The target is small nuclear ribonucleoprotein E.

Target sequence: MSYKGPQKVQKVMVQPINLIFRYLQNRSRVQVWLFENINLRIEGHIVGFDEYMNLVLDDAEEYNLKTKARKPLGRIMLKGDNITLIQNTNPGAN

Starting minibinder sequence: GPLEVYIFEVDGILVVKVNRPVKPPSKDYPENVQLILKRILENPGEDVIILGPREFRRKIIDFLERLAQ

Folding the sequences together gives this model.
């Protein structure tokens, strides 16, 4: 008899959009992953977003996972349909 | 303690988290899905926001739901 794993827990306490708002309000630096290039990460501060999850990032940088190079991008907009993952990259810097 | 998997999706925005590390799958997933699963499973306690087409998000949800069974 195979052991049934732990019970799935779905909590409605934090709506997804509120988490994105929190990153914007806290001026957290986020890392964004892309569909079109799995070797690149875009890092920056969220300064705006819309209902299609297009993001405007300020002080943005491109980070190449293979070369470890960083390229400043300034202020950019990322198309929502090219975004796969958003995560806070600096939870304990301050 | 037992593994807990948090899955919450509203309006195409998926937020996931696990409470302890889990070995990610080694096959049967596209590379981008495998990288995302590795990020989720090897970084417990962290909220991860996932976007993309419904079928992409479905693959991630299906895997995480199997872990919870």
């Amino acid at each position: 008899m195979s052991y049934k794993g732990p019970q799935k827990v779905q909590k409605v306490m934090v709506q997804p959009i509120n988490l994105i708002f929190r990153y914007l309000q806290n001026r957290s630096r986020v890392q964004v992953w892309l569909f079109e290039n799995i070797n690149l990460r875009i890092e920056g501060h969220i300064v705006g977003f819309d209902e299609y999850m297009n993001l405007v990032l300020d002080d943005a940088e491109e980070y190449n996972l293979k070369t470890k190079a960083r390229k400043p991008l300034g202020r950019i907009m990322l198309k929502g349909d090219n975004i796969t993952l958003i995560q806070n990259t600096n939870p304990g810097a301050n | 303690g037992p593994l807990e998997v948090y899955i919450f999706e509203v309006d195409g925005i998926l937020v996931v988290k696990v409470n302890r590390p889990v070995k990610p799958p080694s096959k049967d997933y596209p590379e981008n899905v495998q990288l995302i699963l590795k990020r989720i499973l090897e970084n417990p306690g962290e909220d991860v926001i996932i976007l993309g087409p419904r079928e992409f998000r479905r693959k991630i949800i299906d895997f995480l739901e199997r872990l919870a069974q």

Every structure, gain, loss and tie described here is a computational estimate rather than a measurement.

## Mutant 1: I49Y

I49Y is likely a major setback against the incumbent, which for now is the starting design. Ile49, on the binder's third strand, rests against target Leu19, Ile20 and Ile86 and shares a backbone hydrogen bond with Ile86. With tyrosine there, no reliable complex is predicted, which suggests that this hydrophobic site cannot take a large ring with a polar tip.

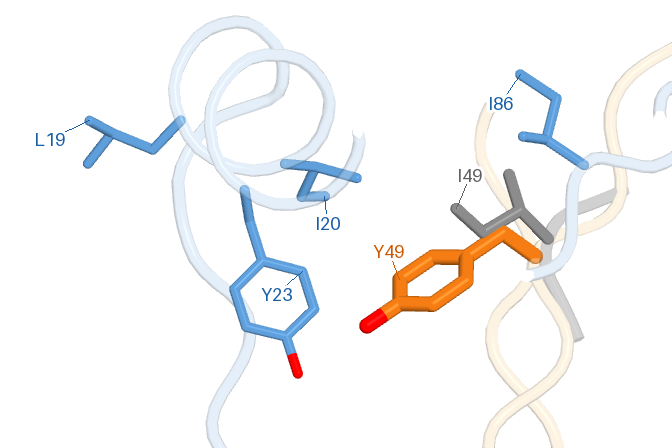
I49Y, with the old side chain in gray, the new one in orange, and target Leu19, Ile20, Tyr23 and Ile86 in blue. Each close-up shows one of several predicted models, with close polar atoms joined by dashes; some don't hold up in repeat predictions, and the text doesn't count them.

## Mutant 2: L51I/A68L

Computationally, the binder carrying L51I/A68L binds less well than the incumbent. At binder loop position 51, isoleucine keeps leucine's contacts with target Met53 and Ile83 and the backbone hydrogen bond to Thr84. On the binder's second helix, Ala68 only grazes target Pro6 and Gln7, whereas leucine lies against both and Lys8. Binder Leu3 gains a backbone hydrogen bond to target Gln7, but binder Phe56 loses target Phe35. This mutant alone cannot show which mutation is at fault.

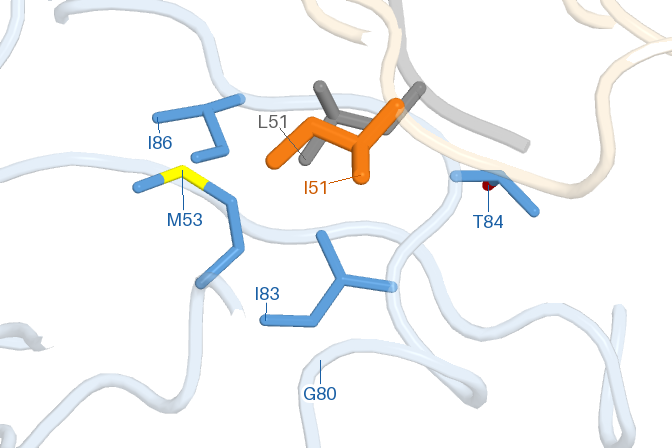
L51I beside target Met53, Ile83, Thr84 and Ile86.

## Mutant 3: I50H/E65W

At a glance, I50H/E65W seems to hurt predicted binding badly. In the incumbent, third-strand Ile50 just brushes target Thr84 and Leu85, while second-helix Glu65 forms a salt bridge with target Lys8. The mutant cannot be placed on the target with confidence. Position 50 lies between two binder residues that hydrogen-bond to the target's backbone, so histidine may disturb that pairing, though its effect is not isolated.

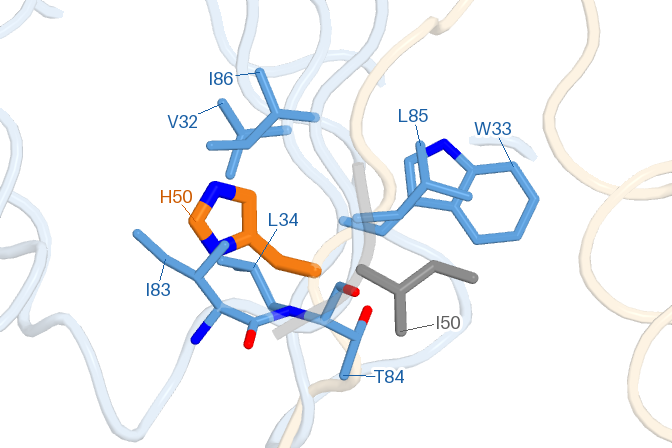
I50H laid onto the incumbent's pose, near target Trp33, Thr84 and Leu85.

## Mutant 4: L51P

With L51P on the binder, predicted binding is far below the incumbent's. Proline still touches target Met53, Ile83 and Thr84, but Leu51's backbone hydrogen bond to Thr84 is gone. Proline has no amide hydrogen and restricts the backbone, which plausibly explains the damage. A new contact between binder Asn32 and target Ile38 does not make up for it.

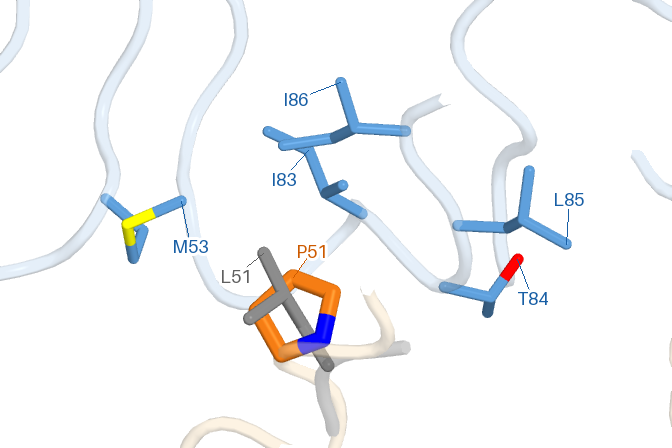
L51P beside target Met53, Ile83 and Thr84.

## Mutant 5: D47K/I50E

D47K/I50E is likely a large step backward. In the incumbent, loop residue Asp47 leans on target Leu19, and Ile50 has only a light touch on the target. The mutant yields no dependable pose. Reversing one charge and putting another into the third strand could each unsettle this segment, and the two effects cannot be separated.

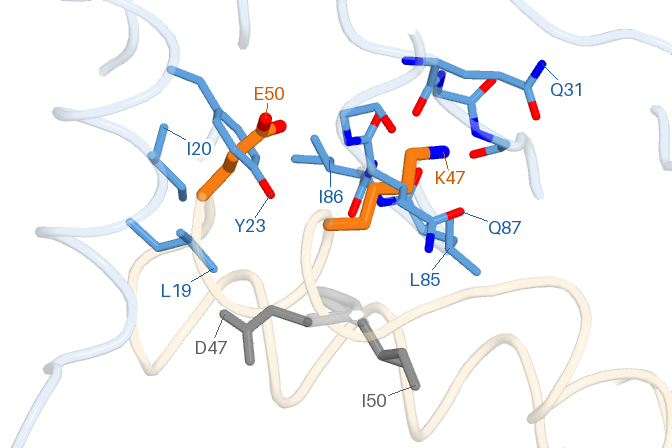
D47K/I50E laid onto the incumbent's pose, with target Leu19, Tyr23, Trp33 and Leu85.

## Mutant 6: L51I

In the computed comparison, the binder carrying L51I alone binds worse than the incumbent. Position 51 again keeps its target partners Met53, Ile83 and Thr84, but binder Arg39 loses contact with target Leu85. L51I therefore carries a cost without A68L. Branching next to the backbone may suit this loop poorly, although the local contacts show no defect.

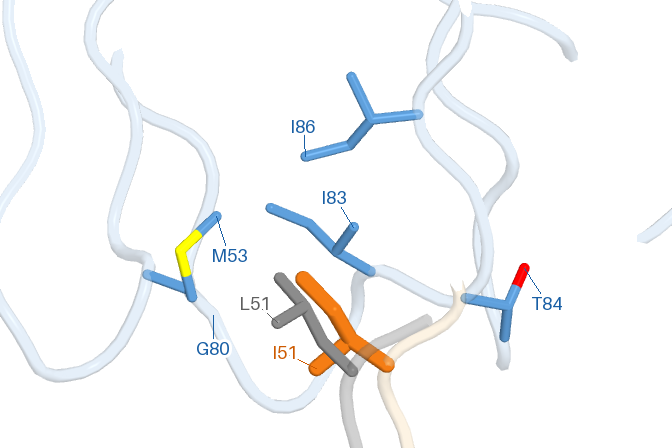
L51I among target Met53, Gly80, Ile83 and Thr84.

## Mutant 7: I49D

In brief, I49D seems to hurt modelled binding severely. Ile49's hydrophobic contacts with target Leu19, Ile20 and Ile86 give way to a complex too uncertain to interpret. Aspartate is small, so the probable problem here is the cost of burying a charge among nonpolar side chains.

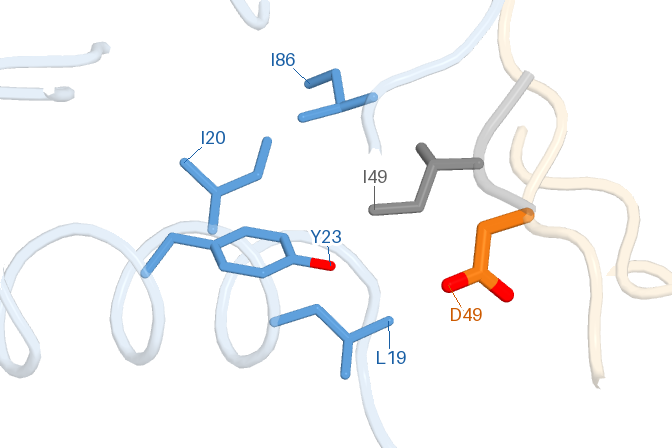
I49D facing target Leu19, Ile20, Tyr23 and Ile86.

## Mutant 8: L51F

L51F on the binder brings predicted binding down from the incumbent's. Phenylalanine retains target Met53, Ile83 and the hydrogen bond to Thr84, and adds packing against Thr84 and Ile86. However, the binder shifts, and its Arg39 comes away from target Leu85. The ring seems to fit only by displacing other parts of the interface.

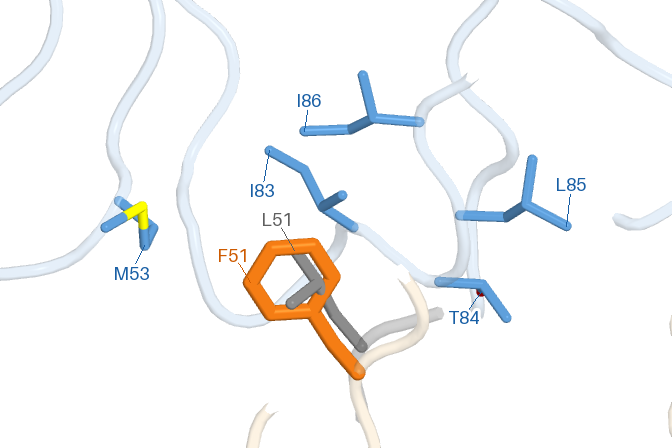
L51F beside target Met53, Ile83, Thr84 and Ile86.

## Mutant 9: I49W

I49W is expected to be a severe setback. No trustworthy pose emerges once tryptophan replaces the isoleucine that meets target Leu19, Ile20 and Ile86. Taken with tyrosine and aspartate, this suggests the site needs a side chain that is both nonpolar and compact.

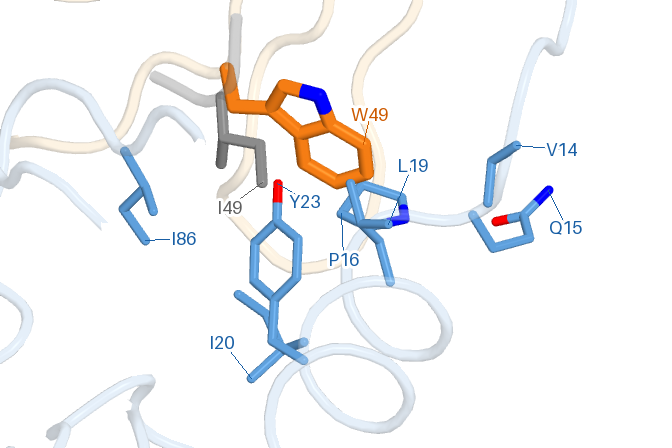
I49W with target Pro16, Leu19, Ile20, Tyr23 and Ile86.

## Mutant 10: V5D/I13F

Computationally, the binder carrying V5D/I13F compares very unfavorably with the incumbent. On the binder's first strand, Val5 has no stable target contact, while aspartate reaches target Pro6. On the second strand, phenylalanine keeps Ile13's contacts with target Pro16 and Met53. Meanwhile, binder Ile49 stops packing against target Ile86. Either the ring's bulk or aspartate's poor suitability for a strand could be responsible.

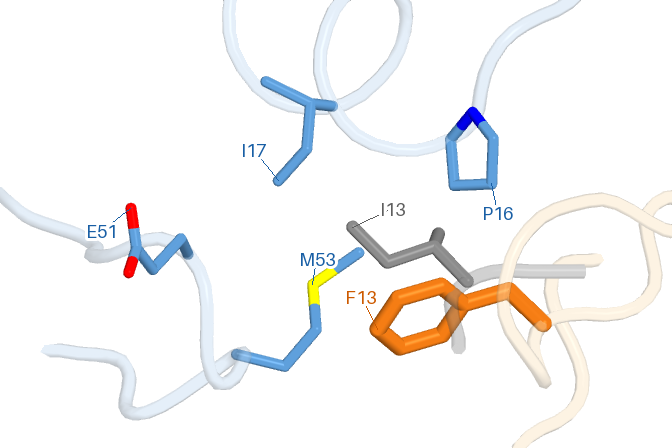
I13F near target Pro16, Ile17 and Met53.

## Mutant 11: L3I

On a quick reading of the prediction, L3I seems binding-neutral. Neither leucine nor isoleucine at this binder loop position holds a lasting contact with the target, which fits the tie. The incumbent stays.

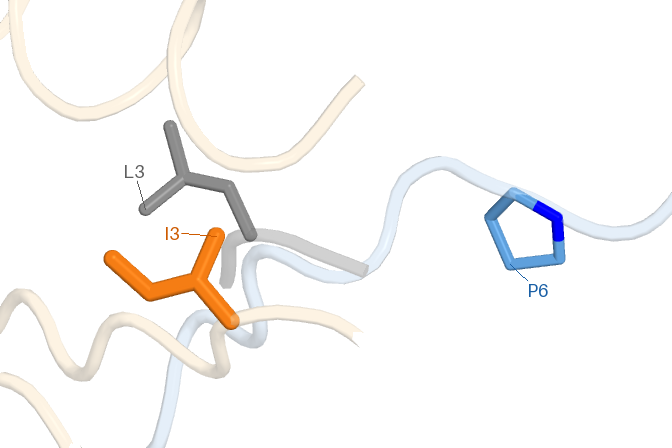
L3I near target Pro6.

## Mutant 12: E31Q/E65M

With E31Q/E65M on the binder, computed binding is flat against the incumbent. On the binder's first helix, glutamine touches target Ile38 just as Glu31 does. Methionine at 65 gives up the salt bridge to target Lys8 and finds no steady replacement. That bridge appears to be worth little, unless E31Q offsets its loss. Neither mutation is kept.

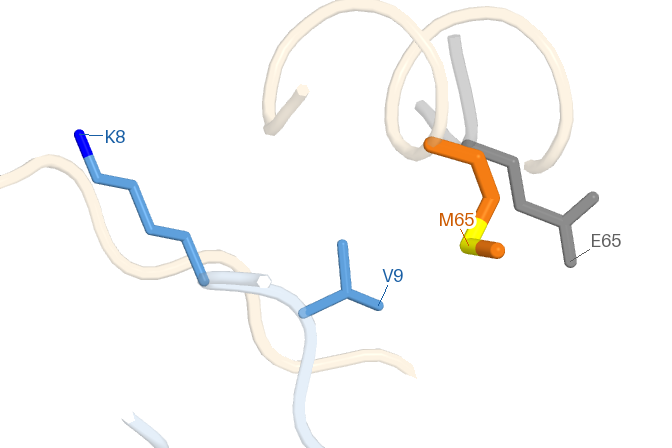
E65M near target Lys8 and Val9.

## Mutant 13: V15F

V15F is likely a setback. Val15, on the binder's second strand, sits against target Pro16, whereas phenylalanine meets target Val12 instead. Packing is also lost between binder Phe8 and target Val14, and between binder Ile49 and target Ile86. The ring is probably too large for the space and loosens the contacts around it.

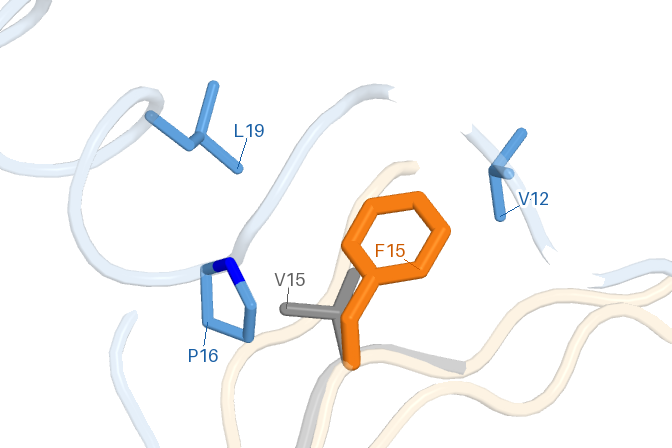
V15F with target Val12, Pro16 and Leu19.

## Mutant 14: G52D

As modelled, the binder carrying G52D binds far worse than the incumbent. Binder loop residue Gly52 skims target Ile83, while aspartate makes no consistent contact. The pose moves, separating binder Phe8, Glu31 and Arg39 from target Val14, Ile38 and Leu85, respectively. The loop may depend on glycine's small size or its backbone freedom.

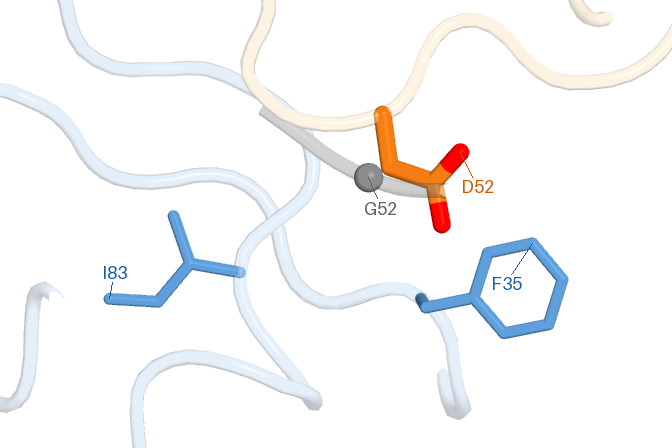
G52D near target Phe35 and Ile83.

## Mutant 15: I36V

In short, I36V seems to help predicted binding, and this mutant becomes the incumbent. On the binder's first helix, valine meets target Trp33 and Leu85 just as isoleucine does, so the contacts do not explain the gain. The shorter side chain may let the helix settle more comfortably on this hydrophobic patch.

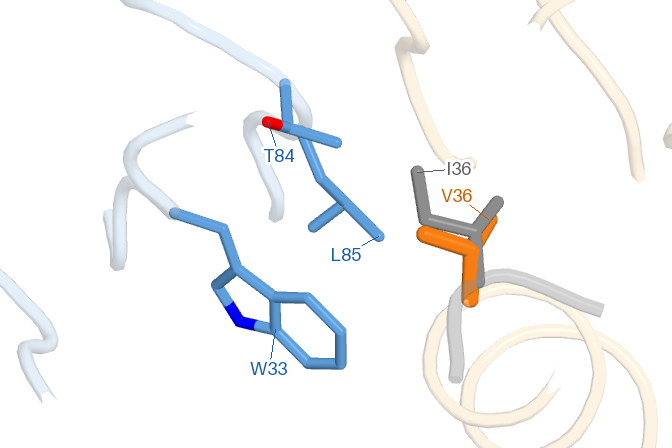
I36V beside target Trp33, Thr84 and Leu85.

## Mutant 16: E65W

E65W on the binder leaves predicted binding level with the new incumbent's, and it is not kept. In this background, Glu65 only brushes target Lys4, and tryptophan finds no stable partner. Binder Arg39 also comes near the like-charged target Arg41. The tolerance at 65 points toward I50H as the problem in I50H/E65W, although the backgrounds differ.

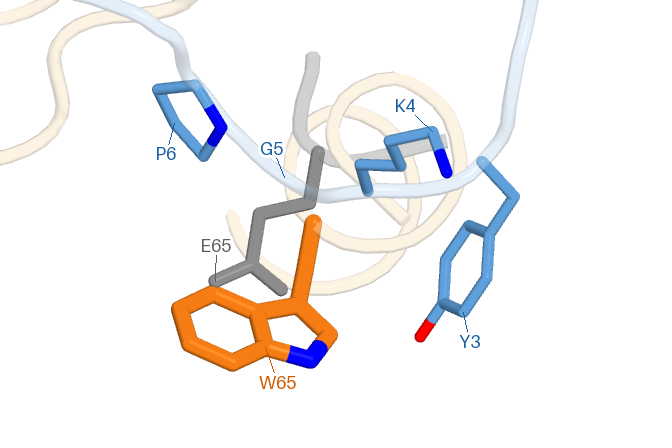
E65W near target Tyr3, Lys4, Gly5 and Pro6.

## Mutant 17: R39Q

R39Q is likely an improvement, and it joins I36V in the incumbent. Arg39, on the binder's first helix, lies against target Trp33, Leu85 and Gln87 and hydrogen-bonds to Gln31 and Gln87. Glutamine keeps all of this except the bond to Gln31. Removing a positive charge in the vicinity of target Arg41 might help, but that is tentative, since the outgoing incumbent shows no close approach between the two arginines.

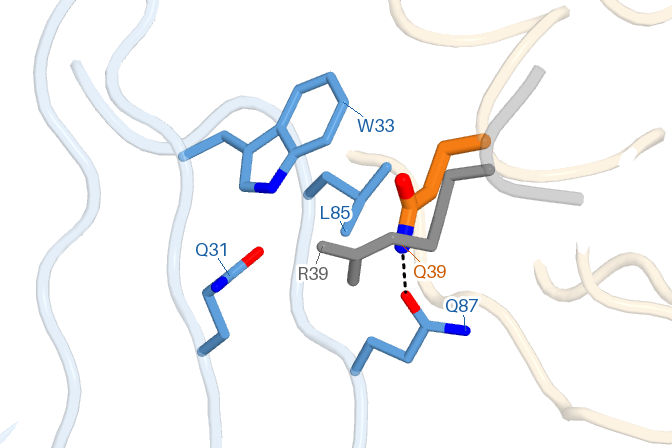
R39Q with target Gln31, Trp33, Leu85 and Gln87.

## Mutant 18: F8R/V48I

Computationally, the binder carrying F8R/V48I binds better than the incumbent, and both mutations are carried forward. Phe8, on the binder's first strand, lies along target residues Met13 through Pro16. Arginine keeps Met13 and Pro16 and adds a hydrogen bond to the Met13 backbone, a natural role for a long side chain tipped with donors. On the binder's third strand, isoleucine keeps Val48's contacts with target Leu85 and Gln87 and may fill the space better. Either mutation, or both, could account for the gain.

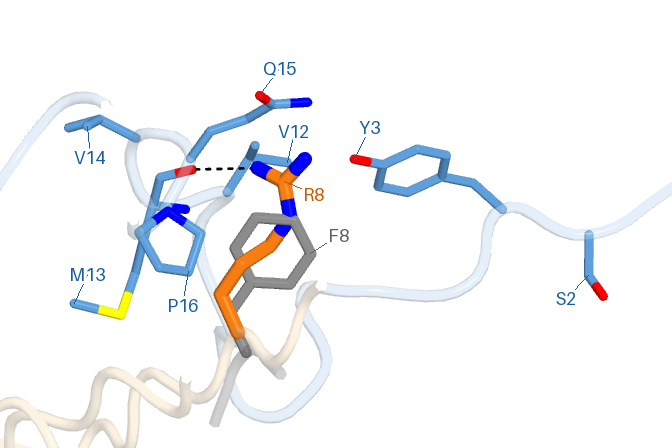
F8R alongside target Met13, Val14, Gln15 and Pro16.

## Mutant 19: Q39R

At a glance, the reversal Q39R seems neutral for predicted binding, so the incumbent keeps Gln39. Both residues touch target Trp33 and Leu85 and hydrogen-bond to Gln87. Arginine regains the bond to target Gln31 but stops packing against Gln87 and sits close to target Arg41. Elsewhere, binder Ile50 gains target Leu85, and binder Glu46 loses target Pro91. These changes may cancel, and glutamine's earlier advantage appears to depend on the background.

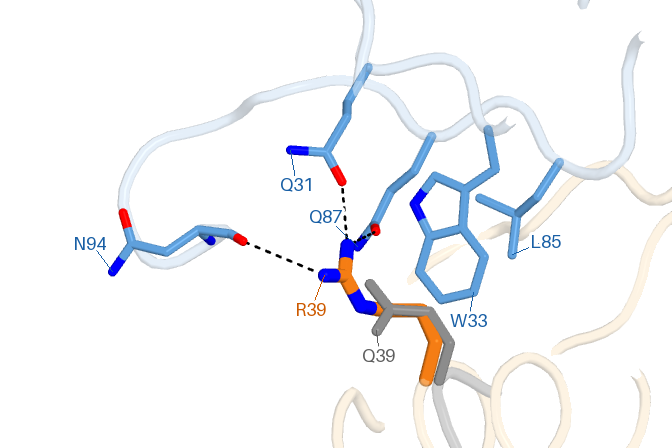
Q39R with target Gln31, Trp33, Leu85 and Gln87.

## The final design and what the target favors

The best design carries F8R/I36V/R39Q/V48I. It is predicted to bind far better than the start, and its interface is modelled with confidence.

Final sequence: GPLEVYIREVDGILVVKVNRPVKPPSKDYPENVQLVLKQILENPGEDIIILGPREFRRKIIDFLERLAQ

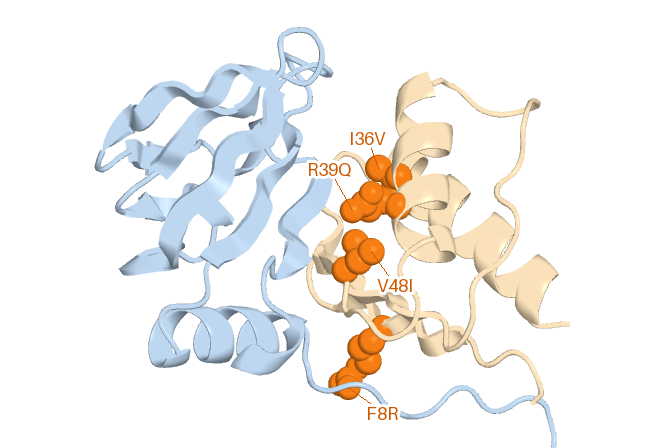
The whole final complex, with the target in pale blue, the binder in pale orange and the F8R/I36V/R39Q/V48I side chains as orange spheres.

The predictions favor a binder that pairs with the target's strand, through backbone hydrogen bonds from binder positions 49 and 51 to target Ile86 and Thr84. Position 49 does best as a compact, hydrophobic isoleucine against target Leu19, Ile20, Tyr23 and Ile86. Position 51 does best as leucine against target Met53 and Ile83, followed by glycine at 52.

Around target Pro16, the favored design uses modest aliphatic side chains at binder positions 10, 13 and 15. On target Trp33 and Leu85, valine is preferred to isoleucine at binder position 36, and position 39 suits a side chain that also hydrogen-bonds to target Gln87, with glutamine matching or beating arginine. Binder Arg8 and Ile48 are supported only as a pair. Binder Leu35 covers target Trp33 and Ile38, and binder Pro53 and Phe56 cover target Phe35, though none of the three is varied here.

The predictions disfavor aromatic rings at binder positions 15, 49 and 51, aspartate at 49 or 52, and proline or isoleucine at 51. Polar replacements at 50 are suspect, though seen only in double mutants. The mutations tried at binder positions 3, 65 and 68, near the target's N-terminal tail, bring no predicted gain, so preserving the strand pairing and its close hydrophobic fit comes first.